Designing a minibinder against a viral crossover junction endodeoxyribonuclease

The surface this binder covers is built around two exposed strand edges, with hydrophobic side chains between them and helices and charged loops alongside. It belongs to the crossover junction endodeoxyribonuclease of Sulfolobus islandicus rod-shaped virus 1. The 87-residue minibinder pairs its first strand with one edge and its sixth strand with the other.

Target sequence: MNIRQSGKYYEYKTLEILEKNGFKALRIPVSGTGKQALPDLIATKNNTIYPIEVKSTSKDVVTVRNFQIEKLFKFCEIFNFCECHPLVTVYYKKYKIVIVYELSQDVRTKEKIKFKYGINS

Starting binder: DEKIIFLRISIEDDDDDDEVKLRIELIVNDEKTGKSTSASATSTGKKSKTLSVKLDIDKDKPLTVKVKVDGKGDDPTVDIQIVDDDD

Predicted structure:
């Protein structure tokens, strides 16, 4: 997977879909330094903050590595007065579907998580 | 229009054992109808877990969403399959 590809485009697409589903969301523009690990989006719903890592793929699978997971949980640690739940969203391009994976603390010990999606006939 | 599926996963290892606790919560929303369907399953063990949910979100055609989680080791896999009910 190269870089961000048109990652900004799919970040906005994901934001749009989240808002249609009852979230209020903002895209966090990267400052360009990259020293601070920030989520791609933040969203809120029902007194909960959701830091979000946005993935898009033309394949049926993505791999999310520990450092990507950890940055979301580290972000949540700043908000100790409300619920904060990390999300990974994957836009599967060939199916035009977004899967929203809410992560629990238990996954922080994993080196990577592979997310797969498909349609069986 | 894009479809959206919400899935909550929890994969917990036991320090002493190769034991995995899996918690899967599936929420499927159809933007067109505003309907949502949810299901959940919890499992404890070293084995993978499959959750199957039949969804009536598409008019007259129910769909089956299968979620397979292989929580073994340091690199689990979460596999979501949409299966037509006819077959």

All structures and outcomes here come from computation, and none is measured in an experiment. Each variant is made from the template, the best design so far, and every mutation is in the binder.

1. What happens if we change glutamate 2 to valine, serine 10 to threonine and aspartate 74 to arginine? Result: The variant scores about level with the template, which stays. Loop position 2 gives up a salt bridge to target Lys13 but still rests against Tyr91 and Lys96. On the first strand, position 10 loses its hydrogen bonds to target Ser104 and Asp106. Loop position 74 escapes the like charge of target Glu111 but loses its backbone pairing, so gains and losses may cancel.

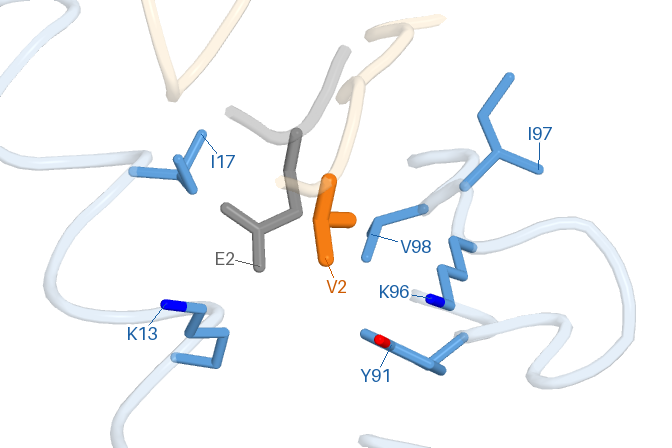
Glutamate 2 to valine, with the old side chain gray, the new one orange and target residues, including Lys13, Tyr91 and Lys96, blue. In every panel, a dashed line is a polar contact in that particular model; the text counts only contacts that most of the models share.

2. How does isoleucine 80 to phenylalanine fare on the sixth strand? Result: It comes out behind in the prediction. The isoleucine sits against target Ile99, Tyr101 and Tyr117, whereas the phenylalanine meets Ile113 and Phe115, with the binder in a different pose. The ring may be too bulky for the original site.

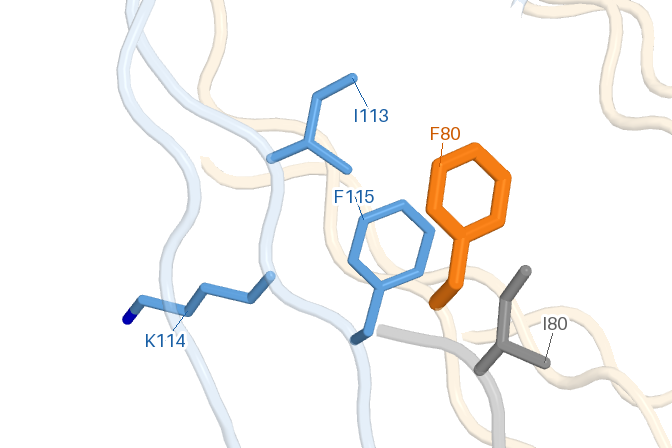
Isoleucine 80 to phenylalanine near target Ile113 and Phe115, with the old binder laid onto the new pose.

3. What about isoleucine 5 to arginine, on the first strand? Result: This is computed to be probably unfavorable. The isoleucine touches target Ile97 and Ile99 while its backbone pairs with Val98 and Val100. Arginine holds no lasting contact and the binder moves, plausibly because a charge suits this hydrophobic patch poorly.

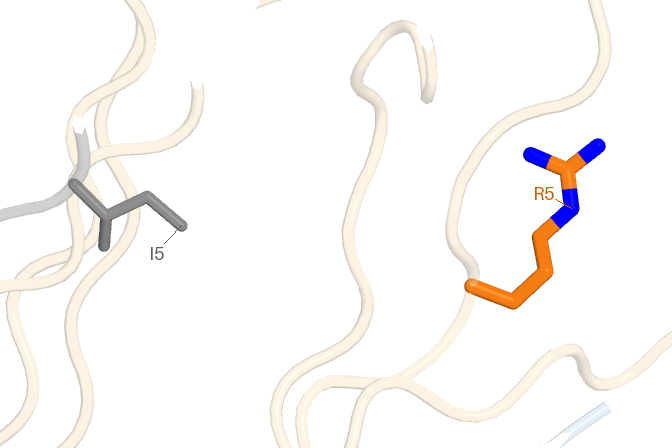
Isoleucine 5 to arginine, with the old binder overlaid on the new pose.

4. What follows from arginine 8 to lysine with aspartate 84 to leucine? Result: The prediction is essentially unchanged, and neither mutation is kept. Lysine still touches target Glu102 but lacks the salt bridge. Position 84, which only grazes target Asn120 as aspartate, now lies against Tyr117 and pairs with the backbone of Gly118 and Asn120. One strand's gain may offset the other's loss.

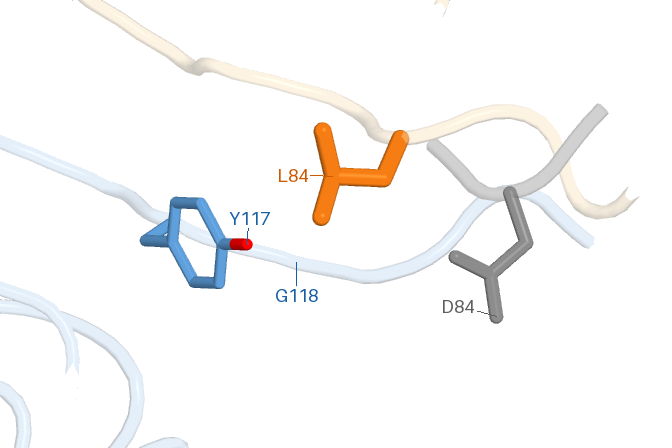
Aspartate 84 to leucine near target Tyr117 and Gly118, with the old binder laid onto the new pose.

5. How does the first strand respond to leucine 7 to glutamine and arginine 8 to glutamate? Result: The pair scores below the template. Position 7 trades target Tyr101 for Ile99 and loses its backbone pairing with Glu102. At position 8, the salt bridge to that glutamate becomes a meeting of like charges. Either repulsion or polarity on a hydrophobic surface could be responsible.

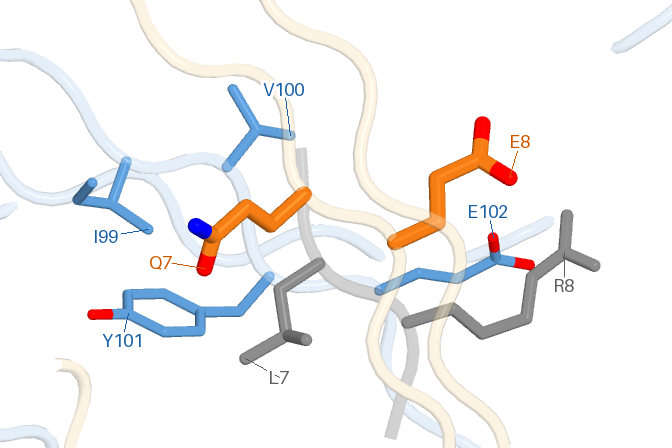
Leucine 7 to glutamine and arginine 8 to glutamate, beside target Ile99 through Glu102.

6. Where do isoleucine 11 to leucine, isoleucine 80 to leucine and isoleucine 82 to aspartate leave us? Result: The variant comes out about even, so the template stands. Binder Leu11 gains a backbone hydrogen bond to target Asp106, while binder Leu80 keeps target Ile99 and Tyr117 but loses Tyr101. The aspartate preserves the backbone pairing and adds a hydrogen bond to target Tyr117, which may help accommodate its charge.

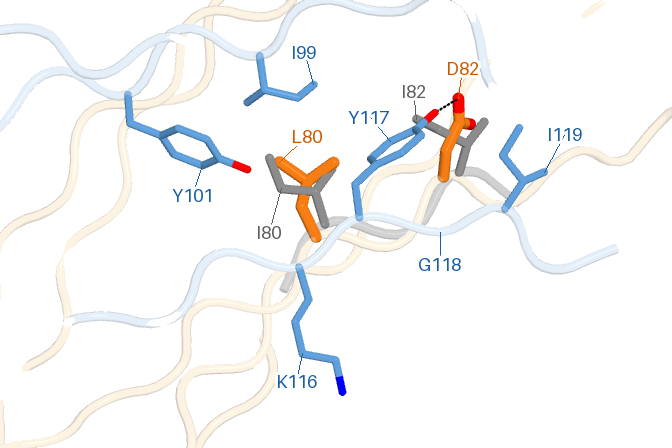
Isoleucine 80 to leucine and isoleucine 82 to aspartate, with target Ile99, Tyr101, Tyr117 and Ile119.

7. What do you expect from glutamate 2 to lysine with isoleucine 80 to valine? Result: This variant comes out ahead in the prediction and becomes the template. Position 2 lets go of the target, including its salt bridge to Lys13. The valine loses target Tyr101 but retains Ile99, Tyr117 and the backbone pairing, and binder Asn29 gains a hydrogen bond to target Asn21. Valine generally suits strands, but the contacts do not clearly explain the gain, and neither mutation can be credited alone.

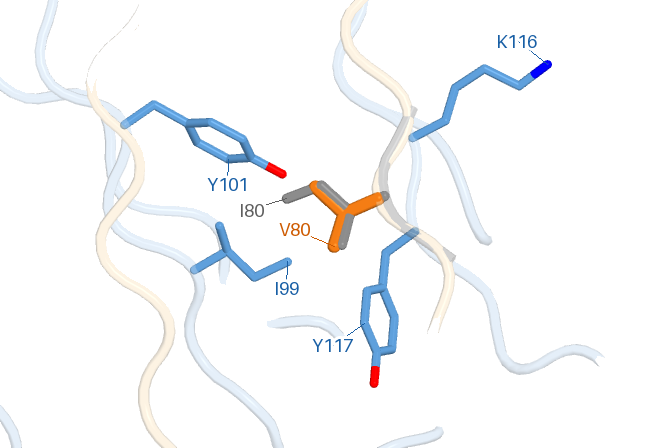
Isoleucine 80 to valine among target Ile99, Tyr101, Lys116 and Tyr117.

8. What if we change isoleucine 9 to tyrosine, asparagine 29 to alanine and valine 83 to glutamine? Result: The combination probably scores below the template. Position 9 loses its backbone hydrogen bonds to target Glu102 and Ser104, and alanine cannot keep the bond to target Asn21. The glutamine settles against target Asn120, and the pose shifts. A bulky tyrosine may disturb the first strand, though its effect is not isolated.

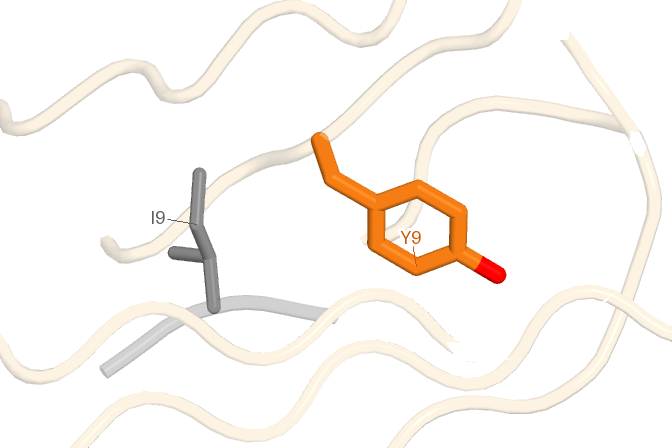
Isoleucine 9 to tyrosine, with the old binder superposed on the new pose.

9. And valine 83 to isoleucine alone, on the sixth strand? Result: It comes out far behind in the prediction. Either side chain only brushes target Asn120, yet the binder shifts, and its Ile5 loses contact with target Ile97 and pairing with Val98. The local contacts do not explain so large an effect.

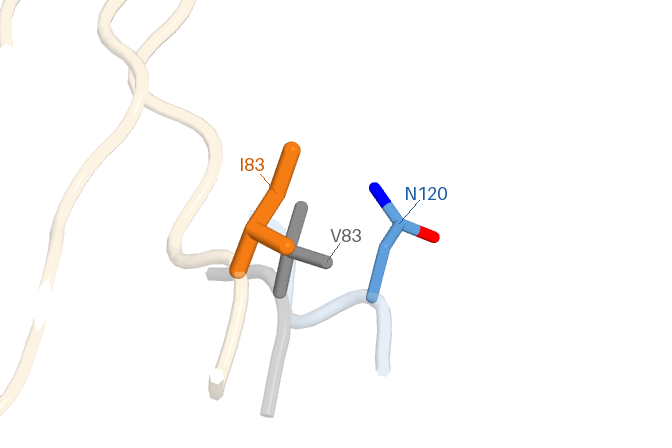
Valine 83 to isoleucine beside target Asn120.

10. What does valine 20 to isoleucine do on the second strand? Result: The mutation is computed to be probably unfavorable. Neither residue has a persistent target contact, but binder Ile5 loses its pairing with target Val98 and Val100. Any effect is presumably indirect, perhaps through the binder's own packing.

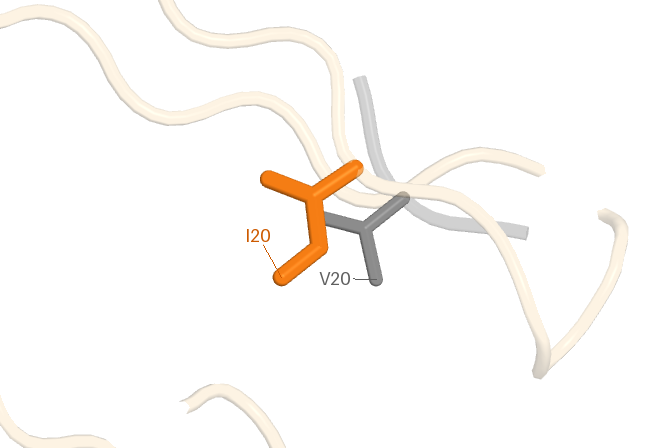
Valine 20 to isoleucine, with the old binder laid onto the new pose.

11. How do leucine 7 to isoleucine and glutamate 31 to tryptophan fare together? Result: They score below the template. Position 7 keeps its contacts and adds target Ile99, while binder Ile5 loses both target Ile97 and Ile99. Loop position 31 exchanges a salt bridge with target Lys20 for contact with Ile17. The loosening at position 5 or the lost bridge may outweigh the new packing.

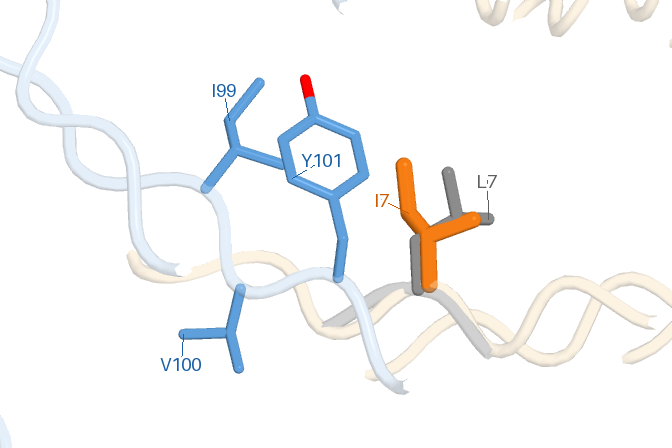
Leucine 7 to isoleucine beside target Ile99, Val100 and Tyr101.

12. What if leucine 7 to isoleucine comes instead with serine 10 to glutamate and valine 78 to leucine? Result: This set is computed to be unfavorable. Position 7 again adds target Ile99, and binder Ile5 again loses its pairing with target Val98. Position 10 swaps a hydrogen bond to target Asp106 for contact with Ser104, while position 78 keeps its partners, including target Tyr101 and Phe115. The shared isoleucine is a suspect, but an unproven one.

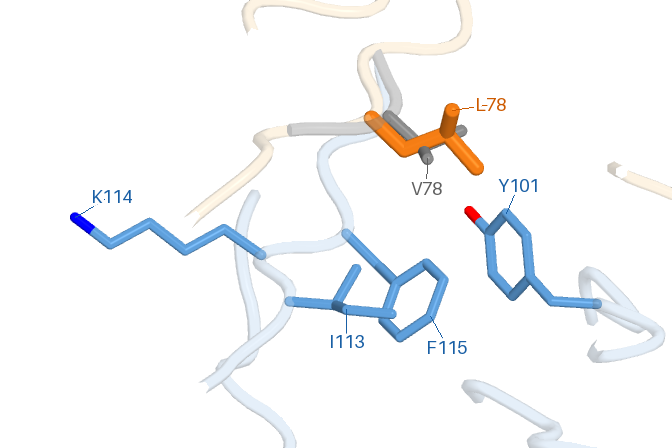
Valine 78 to leucine near target Tyr101, Ile113 and Phe115.

13. What comes of leucine 7 to tyrosine with aspartate 74 to histidine? Result: The variant scores far below the template. Position 7 loses its pairing with target Val100 and Glu102 and its contact with Tyr101. Position 74 gives up pairing with target Glu111 and Lys112 and merely skims Lys110. Releasing both backbone attachments may be why the binder moves.

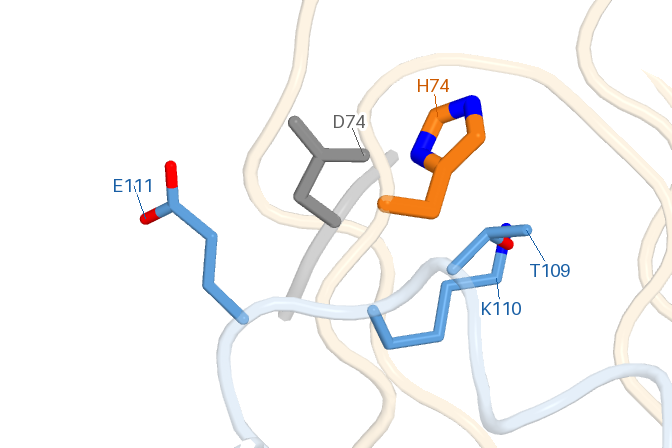
Aspartate 74 to histidine near target Thr109, Lys110 and Glu111.

14. How does the sixth strand respond to glutamine 81 to aspartate, isoleucine 82 to valine and aspartate 84 to leucine? Result: The variant comes out far ahead in the prediction, and all three mutations enter the template. Position 81 moves from target Gly118 and Asn120 to Lys116, whose charge may suit an aspartate. Position 82 now occupies the site at target Ile99 and Tyr117. Position 84, previously almost free, takes over the pairing with target Gly118 and Asn120 and touches Ile119. In effect the strand slides by two residues, perhaps fitting its hydrophobic side chains better. Leucine 84 makes the same pairing in variant 4 without a net gain, so credit stays with the combination.

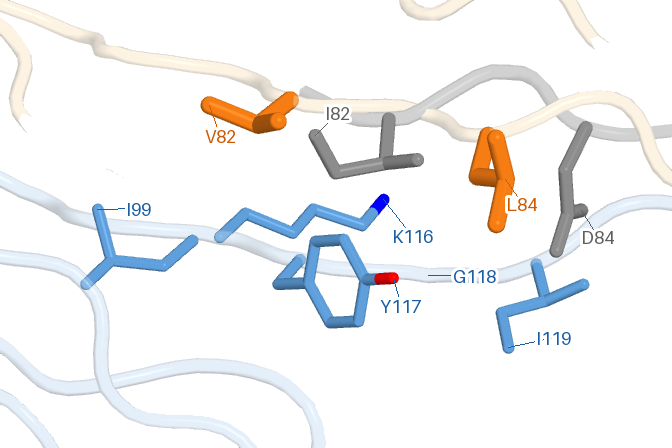
Isoleucine 82 to valine and aspartate 84 to leucine near target Ile99, Tyr117 and Ile119, with the old binder laid onto the new pose.

15. What is the effect of glutamate 31 to tyrosine? Result: It scores slightly above the template and is kept. In this template the loop glutamate scarcely reaches target Lys20, whereas tyrosine lies against Ile17, Lys20 and Asn21 on the target helix. Binder Ile4 meanwhile loses target Ile17 and Asn21, which may be why the gain is small.

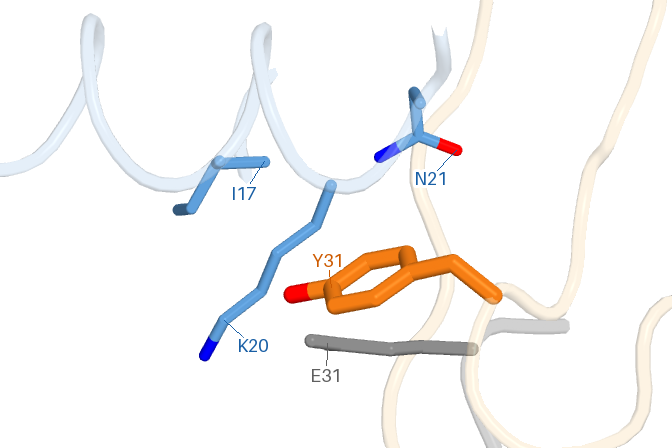
Glutamate 31 to tyrosine beside target Ile17, Lys20 and Asn21.

The best design is variant 15, which scores far above the start and has a confidently predicted interface. It carries glutamate 2 to lysine, glutamate 31 to tyrosine, isoleucine 80 to valine, glutamine 81 to aspartate, isoleucine 82 to valine and aspartate 84 to leucine.

Final binder: DKKIIFLRISIEDDDDDDEVKLRIELIVNDYKTGKSTSASATSTGKKSKTLSVKLDIDKDKPLTVKVKVDGKGDDPTVDVDVVLDDD

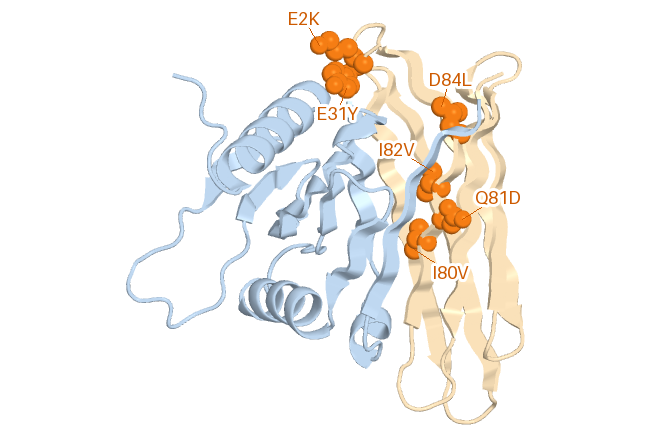
The final complex, with the target pale blue, the binder pale orange and side chains that differ from the start as orange spheres.

What, then, does this target want? The predictions favor backbone pairing along both strand edges, supported by aliphatic side chains. On the first strand, binder Ile5, Leu7 and Ile9 pair with the target from Val98 to Ser104, and binder Arg8 offers a positive charge to target Glu102. On the sixth, binder Val78, Val80, Val82 and Leu84 cover target Ile113, Phe115, Tyr117 and Ile119. A tyrosine at binder position 31 adds a little against the helix.

The predictions disfavor phenylalanine at binder position 80 in the starting alignment, isoleucine at 83, and probably arginine at 5 and isoleucine at 20. Every variant replacing binder Leu7 also falls behind, including one with a negative charge at position 8, though each carries other mutations. Many of the setbacks loosen the pairing around binder Ile5, so that stretch deserves a check even when a mutation lies far from it in the sequence.